# Side-chain requirements for a nanobody against tartronate semialdehyde reductase

A protein surface rich in glutamate and lysine is well solvated, and a binder must compensate for the water it displaces from those charges. The site examined here, on tartronate semialdehyde reductase from Enterobacteriaceae, posed this problem across helices and a loop, with nonpolar side chains scattered among the charged ones. All structures and binding outcomes were computed predictions rather than measurements.

Target sequence: MIAAGAETASTAKAIAEQCDVIITMLPNSPHVKEVALGENGIIEGAKPGTVLIDMSSIAPLASREISEALKAKGIDMLDCSGERR

Starting nanobody sequence: EVQLQASGGGLVQPGGSLRLSCAASGIISSISYMSWYRQAPGKQREVVATILKRGMTVYQDSVEGRFTISRDMAKNTVYLQMNSLKPEDTAVYFCNAFVRTYDYRDYWGQGTQVTVSS

Predicted structure:
């Protein structure tokens, strides 16, 4: 299991190309959306079977959006923050 | 700021087709990706299809193979081609753009009604 780290990669895509498990802990929903689905995001680099563990507190609608997009590419998402508002 | 104009809804029989359009205007270079959502009466709004900045497309399982999201870069317009429509596709459809500004923001178009009924 490898956590995302700024030391070893310049983009989330590059991290995802090298990792089977990715952990995100970001300030809010828009940051997680950009890291996952934005340009050079996780979805562009991850292989089928990759797991994203999001420990951020994000809105349910954002969580479902990200999860659906990742699932279409065989990437599972777990929301470990548990908070809903 | 981004404005989205959605259109193309209507009444159609089961098995029929519709094409929704979402024209984007304003500071469109800041759009990170665009999606179609839908909301049926009494249900939560759900994402249906997304087209990413580099052109990759992703779909909700229930519509994959029947719906196609695409875009015309020259017209700054995203389309949702809906084929083999079923009564359960009945909903208000919304276009959404996730915009990369200094504060990342979702922009929403007005809804367009799609009704699939005999």
């Amino acid at each position: 299991m490898i956590a995302a780290g700024a030391e070893t990669a310049s983009t989330a895509k590059a991290i995802a190309e090298q990792c089977d498990v990715i952990i995100t802990m970001l300030p809010n929903s828009p940051h997680v959306k950009e890291v996952a689905l934005g340009e050079n995001g996780i979805i562009e680099g991850a292989k089928p079977g990759t797991v994203l563990i999001d420990m951020s507190s994000i809105a349910p609608l954002a969580s479902r959006e990200i999860s659906e997009a990742l699932k279409a590419k065989g990437i599972d998402m777990l929301d470990c923050s548990g908070e809903r508002r | 700021e981004v404005q989205l104009q959605a259109s193309g809804g209507g009444l159609v029989q089961p098995g029929g087709s519709l094409r929704l359009s979402c024209a984007a205007s304003g500071i469109i270079s800041s759009i990170s990706y665009m999606s179609w959502y839908r909301q049926a009466p009494g249900k939560q709004r759900e994402v249906v299809a997304t087209i990413l900045k580099r052109g990759m497309t992703v779909y909700q399982d229930s519509v994959e193979g029947r719906f196609t999201i695409s875009r015309d870069m020259a017209k700054n317009t995203v389309y949702l081609q809906m084929n083999s429509l079923k009564p359960e596709d009945t909903a208000v459809y919304f276009c959404n753009a996730f915009v990369r500004t200094y504060d990342y923001r979702d922009y929403w178009g007005q809804g367009t009604q799609v009704t699939v009924s005999s």

Residues were numbered sequentially along each chain, without an antibody scheme. Each step was made from and compared with the parent sequence, the best design up to that point, and only improvements were carried forward.

## 1. F98L

F98L merited attention because it improved predicted binding. In the binder's CDR3, leucine lay against target Pro30, Lys33 and Glu34, as phenylalanine had, suggesting that a smaller aliphatic group fitted this patch better. Binder Asp103 gained a hydrogen bond to target His31, although some packing against target Glu65, Glu68 and Ala72 was lost. The replacement was kept.

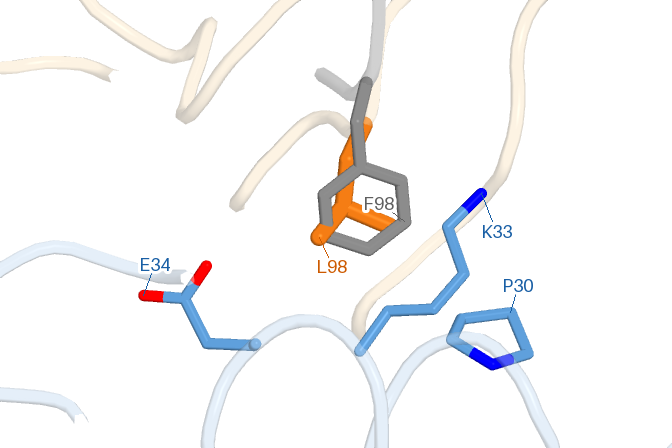
F98L is shown with the old side chain gray, the new one orange, and target Pro30, Lys33 and Glu34 blue. These views use one predicted model apiece and draw its polar contacts as dashes; only those that persist from model to model count as bonds in the text.

## 2. V58I+Y104L

For V58I+Y104L, predicted affinity rose above that of the parent sequence. Ile58 in CDR2 still met target Ala69, Leu104 in CDR3 still covered target Pro30, His31 and Glu34, and binder Arg100 gained a salt bridge to that glutamate. Either aliphatic replacement may have refined the fit, and both were carried forward.

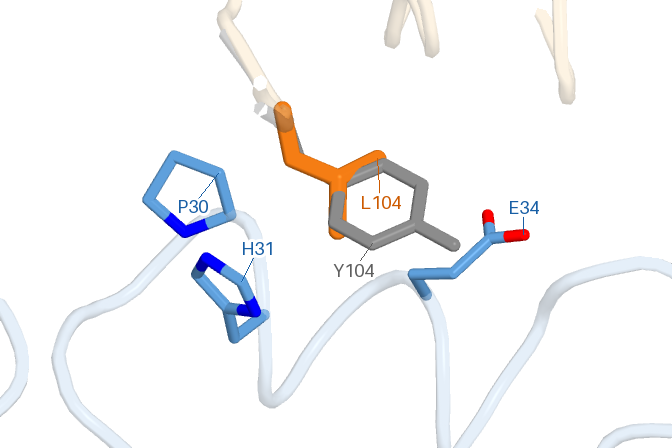
Y104L is shown beside target Pro30, His31 and Glu34.

## 3. R54S+L98F

If tested, R54S+L98F would be expected to fall far behind the parent sequence. Serine gave up the salt bridges from binder Arg54 to target Glu39 and Glu44 and its hydrogen bond to Asn40, although binder Lys53 now paired with Glu39. Phe98 kept the same partners but reversed a favorable replacement, so the loss could not be assigned to serine alone.

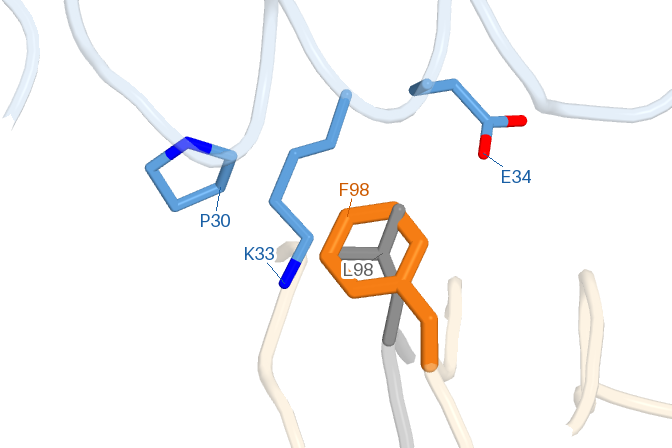
L98F is shown beside target Pro30, Lys33 and Glu34.

## 4. L104D+R105M

With L104D+R105M applied, modelled binding was reduced. Binder Asp104 stayed on leucine's patch but brought a negative charge close to target Glu34, a plausible source of repulsion. Binder residue 105 only grazed target Pro30, whether arginine or methionine.

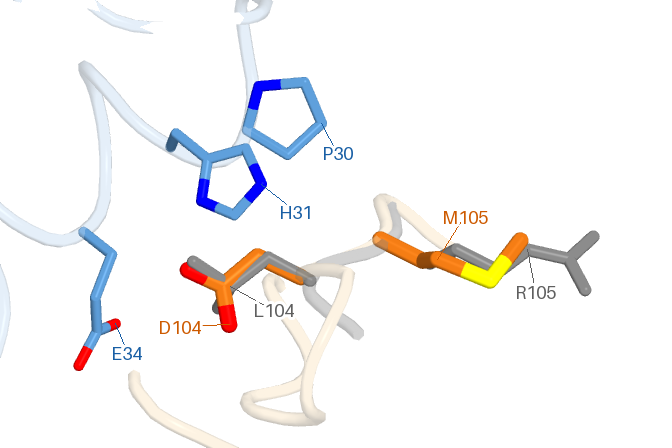
L104D+R105M is shown with target Pro30, His31 and Glu34.

## 5. S32T+K53R

Carrying S32T+K53R, the modelled complex appeared less stable. Threonine lost the hydrogen bond from Ser32 in CDR1 to target Glu34, perhaps because its methyl group altered the placement of the hydroxyl. Binder Arg53 added a salt bridge to target Glu39, where lysine had only packed, yet the pair remained unfavorable.

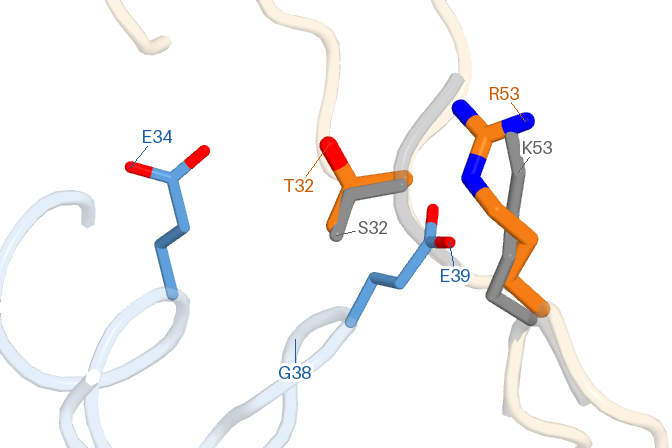
S32T+K53R is shown with target Glu34, Gly38 and Glu39.

## 6. L98K+D106E

When introduced, L98K+D106E severely impaired predicted binding. Binder Leu98 had rested against target Lys33, with which binder Asp106 formed a salt bridge. The variant could not be placed reliably, so repulsion between the two lysines remained a conjecture.

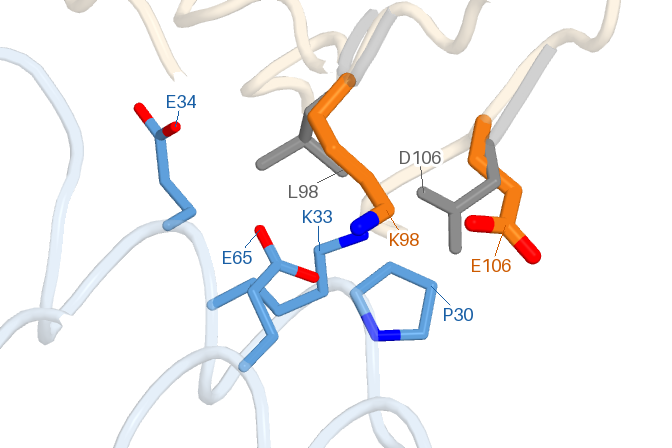
L98K+D106E is overlaid on the earlier design's pose, with target Pro30, Lys33, Glu34 and Glu65.

## 7. S32R+L104Y

S32R+L104Y was notable because it greatly weakened predicted binding. Binder Arg32 replaced serine's hydrogen bond with a salt bridge to target Glu34, while binder Arg100 lost its own, suggesting competition for one carboxylate. Tyr104 retained leucine's partners, though its bulk may have suited them less.

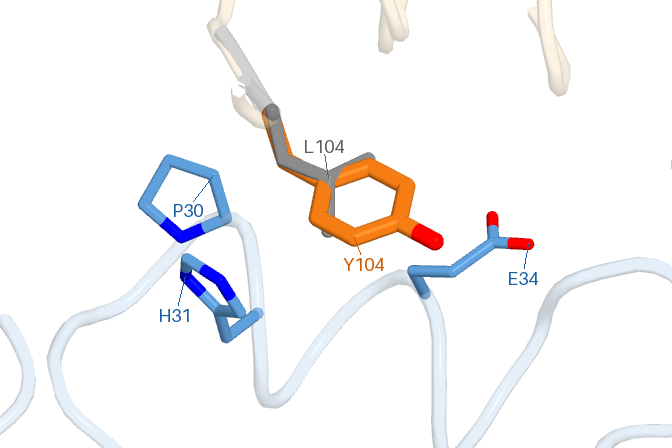
L104Y is shown against target Pro30, His31 and Glu34.

## 8. S35G+R105F

For S35G+R105F, computed affinity improved over the parent sequence. Binder Ser35 had only brushed target Glu65, and glycine made no persistent contact, while binder residue 105 stayed at the margin of target Pro30. Binder Tyr37 gained packing against Glu65, possibly through room left by glycine, but the edited residues' own contacts did not explain the gain. Both replacements were kept.

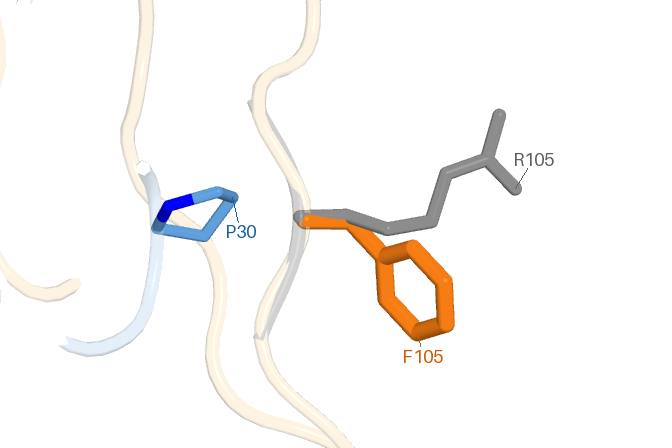
R105F is shown near target Pro30.

## 9. L98Y+D103P

In a test, L98Y+D103P would be expected to trail the parent sequence by a wide margin. No dependable binding geometry emerged. Proline could not supply the side-chain hydrogen bond from binder Asp103 to target His31 and may have distorted CDR3, while tyrosine may have crowded the patch that Leu98 had occupied.

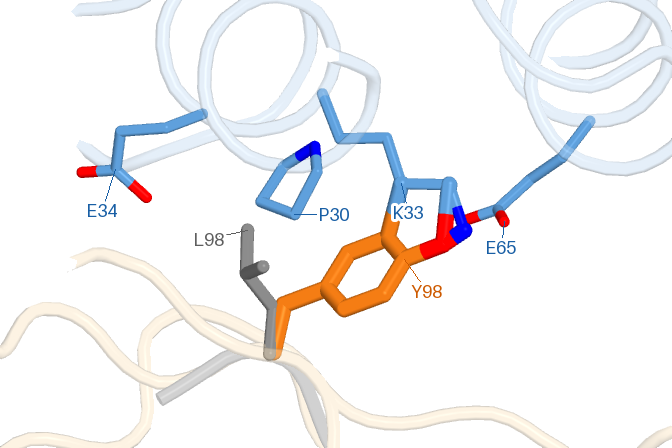
L98Y is shown with target Pro30, Lys33, Glu34 and Glu65.

## 10. L98F+L104Y

With L98F+L104Y applied, predicted binding fell sharply. Both rings touched the same target residues as the leucines. Binder Tyr33 gained packing against target Glu65, but framework Tyr37 and Val47 lost theirs, and framework Arg45 lost its packing against target Leu61. Bulkier CDR3 residues may therefore have shifted how the whole nanobody sat.

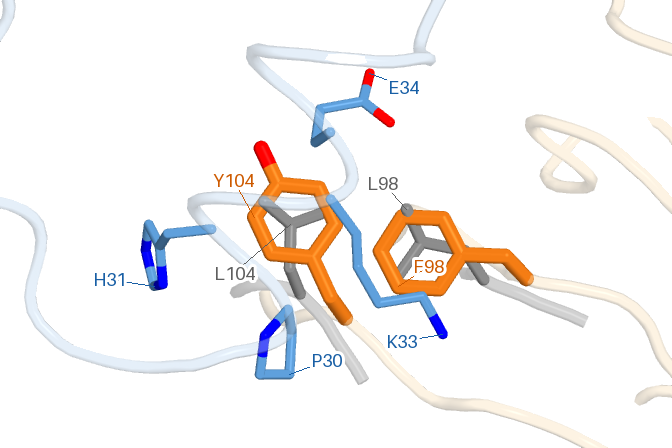
L98F+L104Y is shown with target Pro30, His31, Lys33 and Glu34.

## 11. I58R+D106E

Carrying I58R+D106E, the computed complex appeared far less stable. Binder Arg58 left target Ala69 for Leu37 and Ile43, hydrogen bonding to the Leu37 backbone. Binder Leu52 and Met56 lost their hold on Ile43, and binder Arg54 its bond to target Asn40, suggesting that the long arginine displaced its CDR2 neighbors. Glu106 preserved the salt bridge to target Lys33.

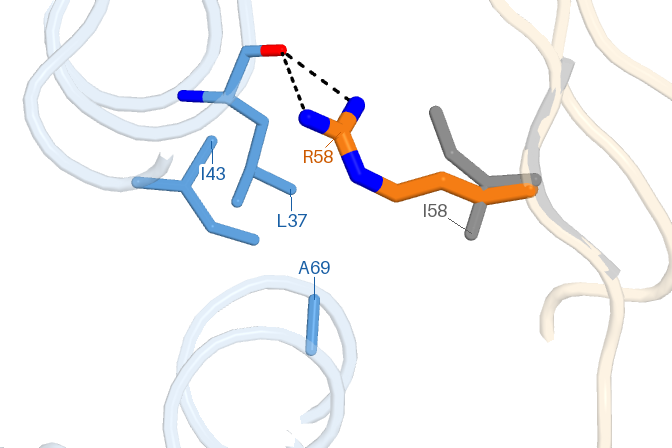
I58R is shown with target Leu37, Ile43 and Ala69, the old binder superimposed on the new pose.

## 12. L98F+F105Y

Once introduced, L98F+F105Y strongly impaired modelled binding. Binder Phe98 again kept leucine's partners, while Tyr105 lost the marginal contact with target Pro30. Elsewhere, binder Tyr33, Arg45 and Asp103 lost interactions with target Lys33, Leu61 and His31, respectively. Phenylalanine was the likelier cause, given step 1, but was not isolated here.

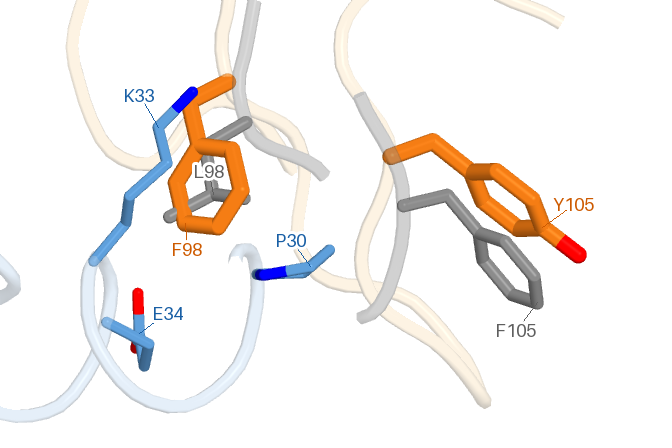
L98F+F105Y is shown with target Pro30, Lys33 and Glu34.

## 13. L104H

L104H was informative because it weakened predicted binding on its own. Histidine still met target Pro30, His31 and Glu34, but binder Asp103 lost its hydrogen bond to His31 and binder Tyr37 its packing against target Glu65. A flat, polar ring apparently fitted less well than leucine.

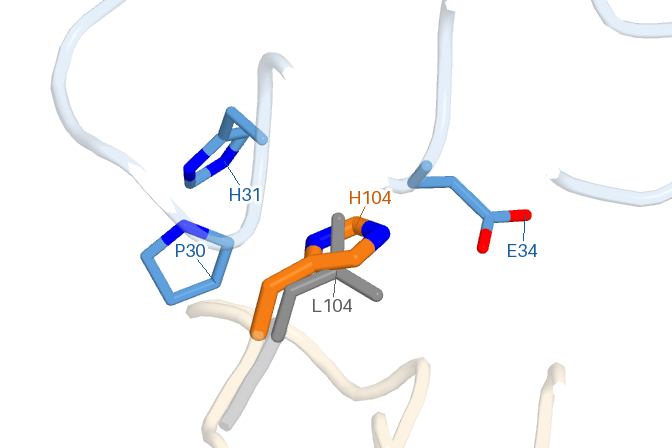
L104H is shown beside target Pro30, His31 and Glu34.

## 14. M56Y+I58G

If tested, M56Y+I58G would be expected to finish far behind the parent sequence. Binder Met56 had packed against target Ile43 and Lys73, and binder Ile58 against target Ala69. A rigid ring and a missing side chain may have disrupted this nonpolar surface, but the variant's placement was too uncertain to tell.

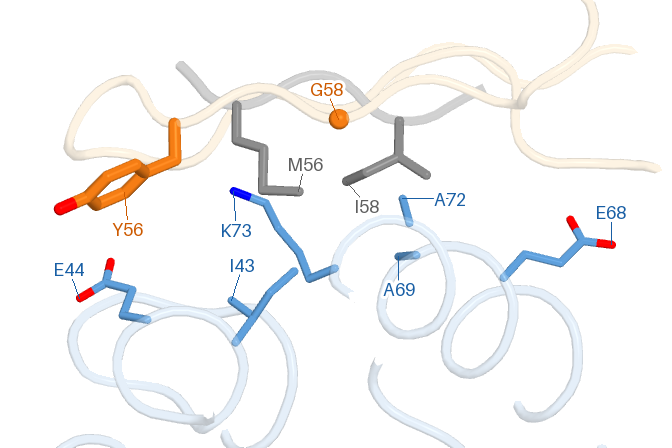
M56Y+I58G is shown with target Ile43, Glu44, Glu68, Ala69, Ala72 and Lys73.

## 15. R54N+I58V

For R54N+I58V, predicted affinity stayed about level with the parent sequence, which was retained. Binder Asn54 lost arginine's salt bridges and hydrogen bond, while Val58 still reached target Ala69. Binder Lys53 formed a salt bridge to target Glu39, possibly compensating. The same exchange had occurred in step 3, suggesting that the large loss there owed more to Phe98.

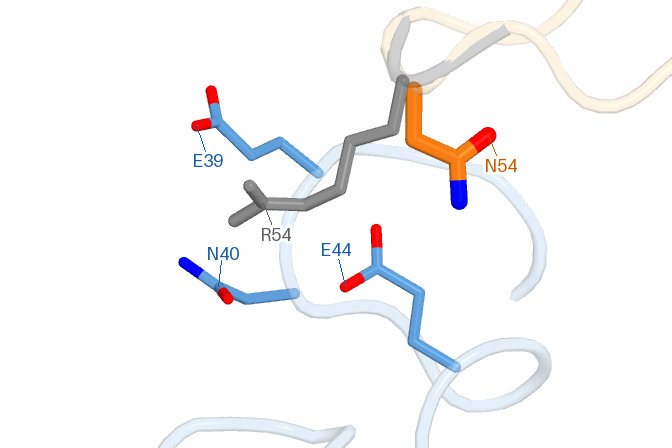
R54N is shown with target Glu39, Asn40 and Glu44.

## 16. L98M+R100N

With L98M+R100N applied, predicted binding was greatly reduced, and no credible arrangement of the complex was obtained. Methionine may have fitted target Pro30, Lys33 and Glu34 less well than branched leucine. Binder Arg100 had only skimmed Glu34 in this parent sequence, although its charge might still have mattered.

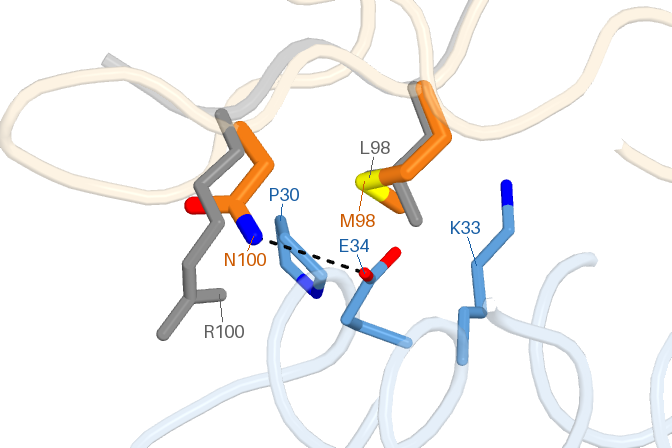
L98M+R100N is shown with target Pro30, Lys33 and Glu34.

## What the predictions favored

The best design came from step 8 and carried S35G+V58I+F98L+Y104L+R105F. It was predicted to bind far better than the starting nanobody, with moderate confidence in its modelled interface.

Final sequence: EVQLQASGGGLVQPGGSLRLSCAASGIISSISYMGWYRQAPGKQREVVATILKRGMTIYQDSVEGRFTISRDMAKNTVYLQMNSLKPEDTAVYFCNALVRTYDLFDYWGQGTQVTVSS

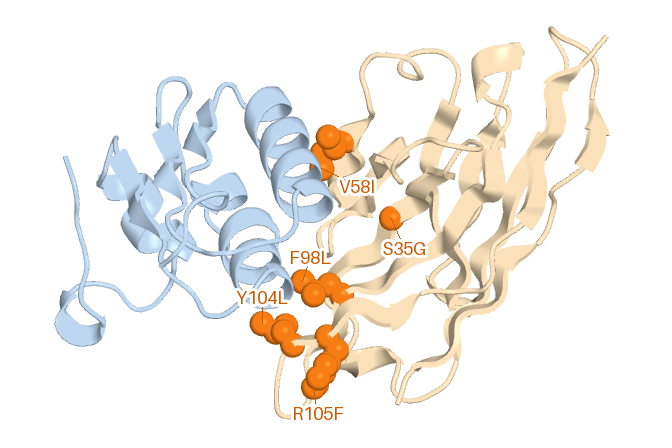
The final complex is shown with the target pale blue, the binder pale orange, and side chains differing from the start as orange spheres.

The predictions most clearly favored leucine at binder positions 98 and 104, against target Pro30, His31, Lys33 and Glu34. Around these, binder Ser32, Asp103 and Asp106 supplied short polar partners for target Glu34, His31 and Lys33, respectively. Binder Tyr33 and Tyr37 hydrogen bonded to target Glu65, and framework Tyr37, Arg45 and Trp108 covered target Leu61. In CDR2, nonpolar Leu52 and Met56 met target Ile43, and Ile58 met target Ala69. Binder Gly35 and Phe105 were supported only as a pair.

The predictions disfavored rings at binder positions 98 and 104. On the weaker evidence of paired replacements, they also disfavored charge at either position, enlargement of Ser32, and arginine or glycine at 58. Added salt bridges did not ensure improvement, and those of Arg54 appeared replaceable. Despite its many charges, this site was predicted to prefer compact aliphatic packing bordered by well-placed polar groups.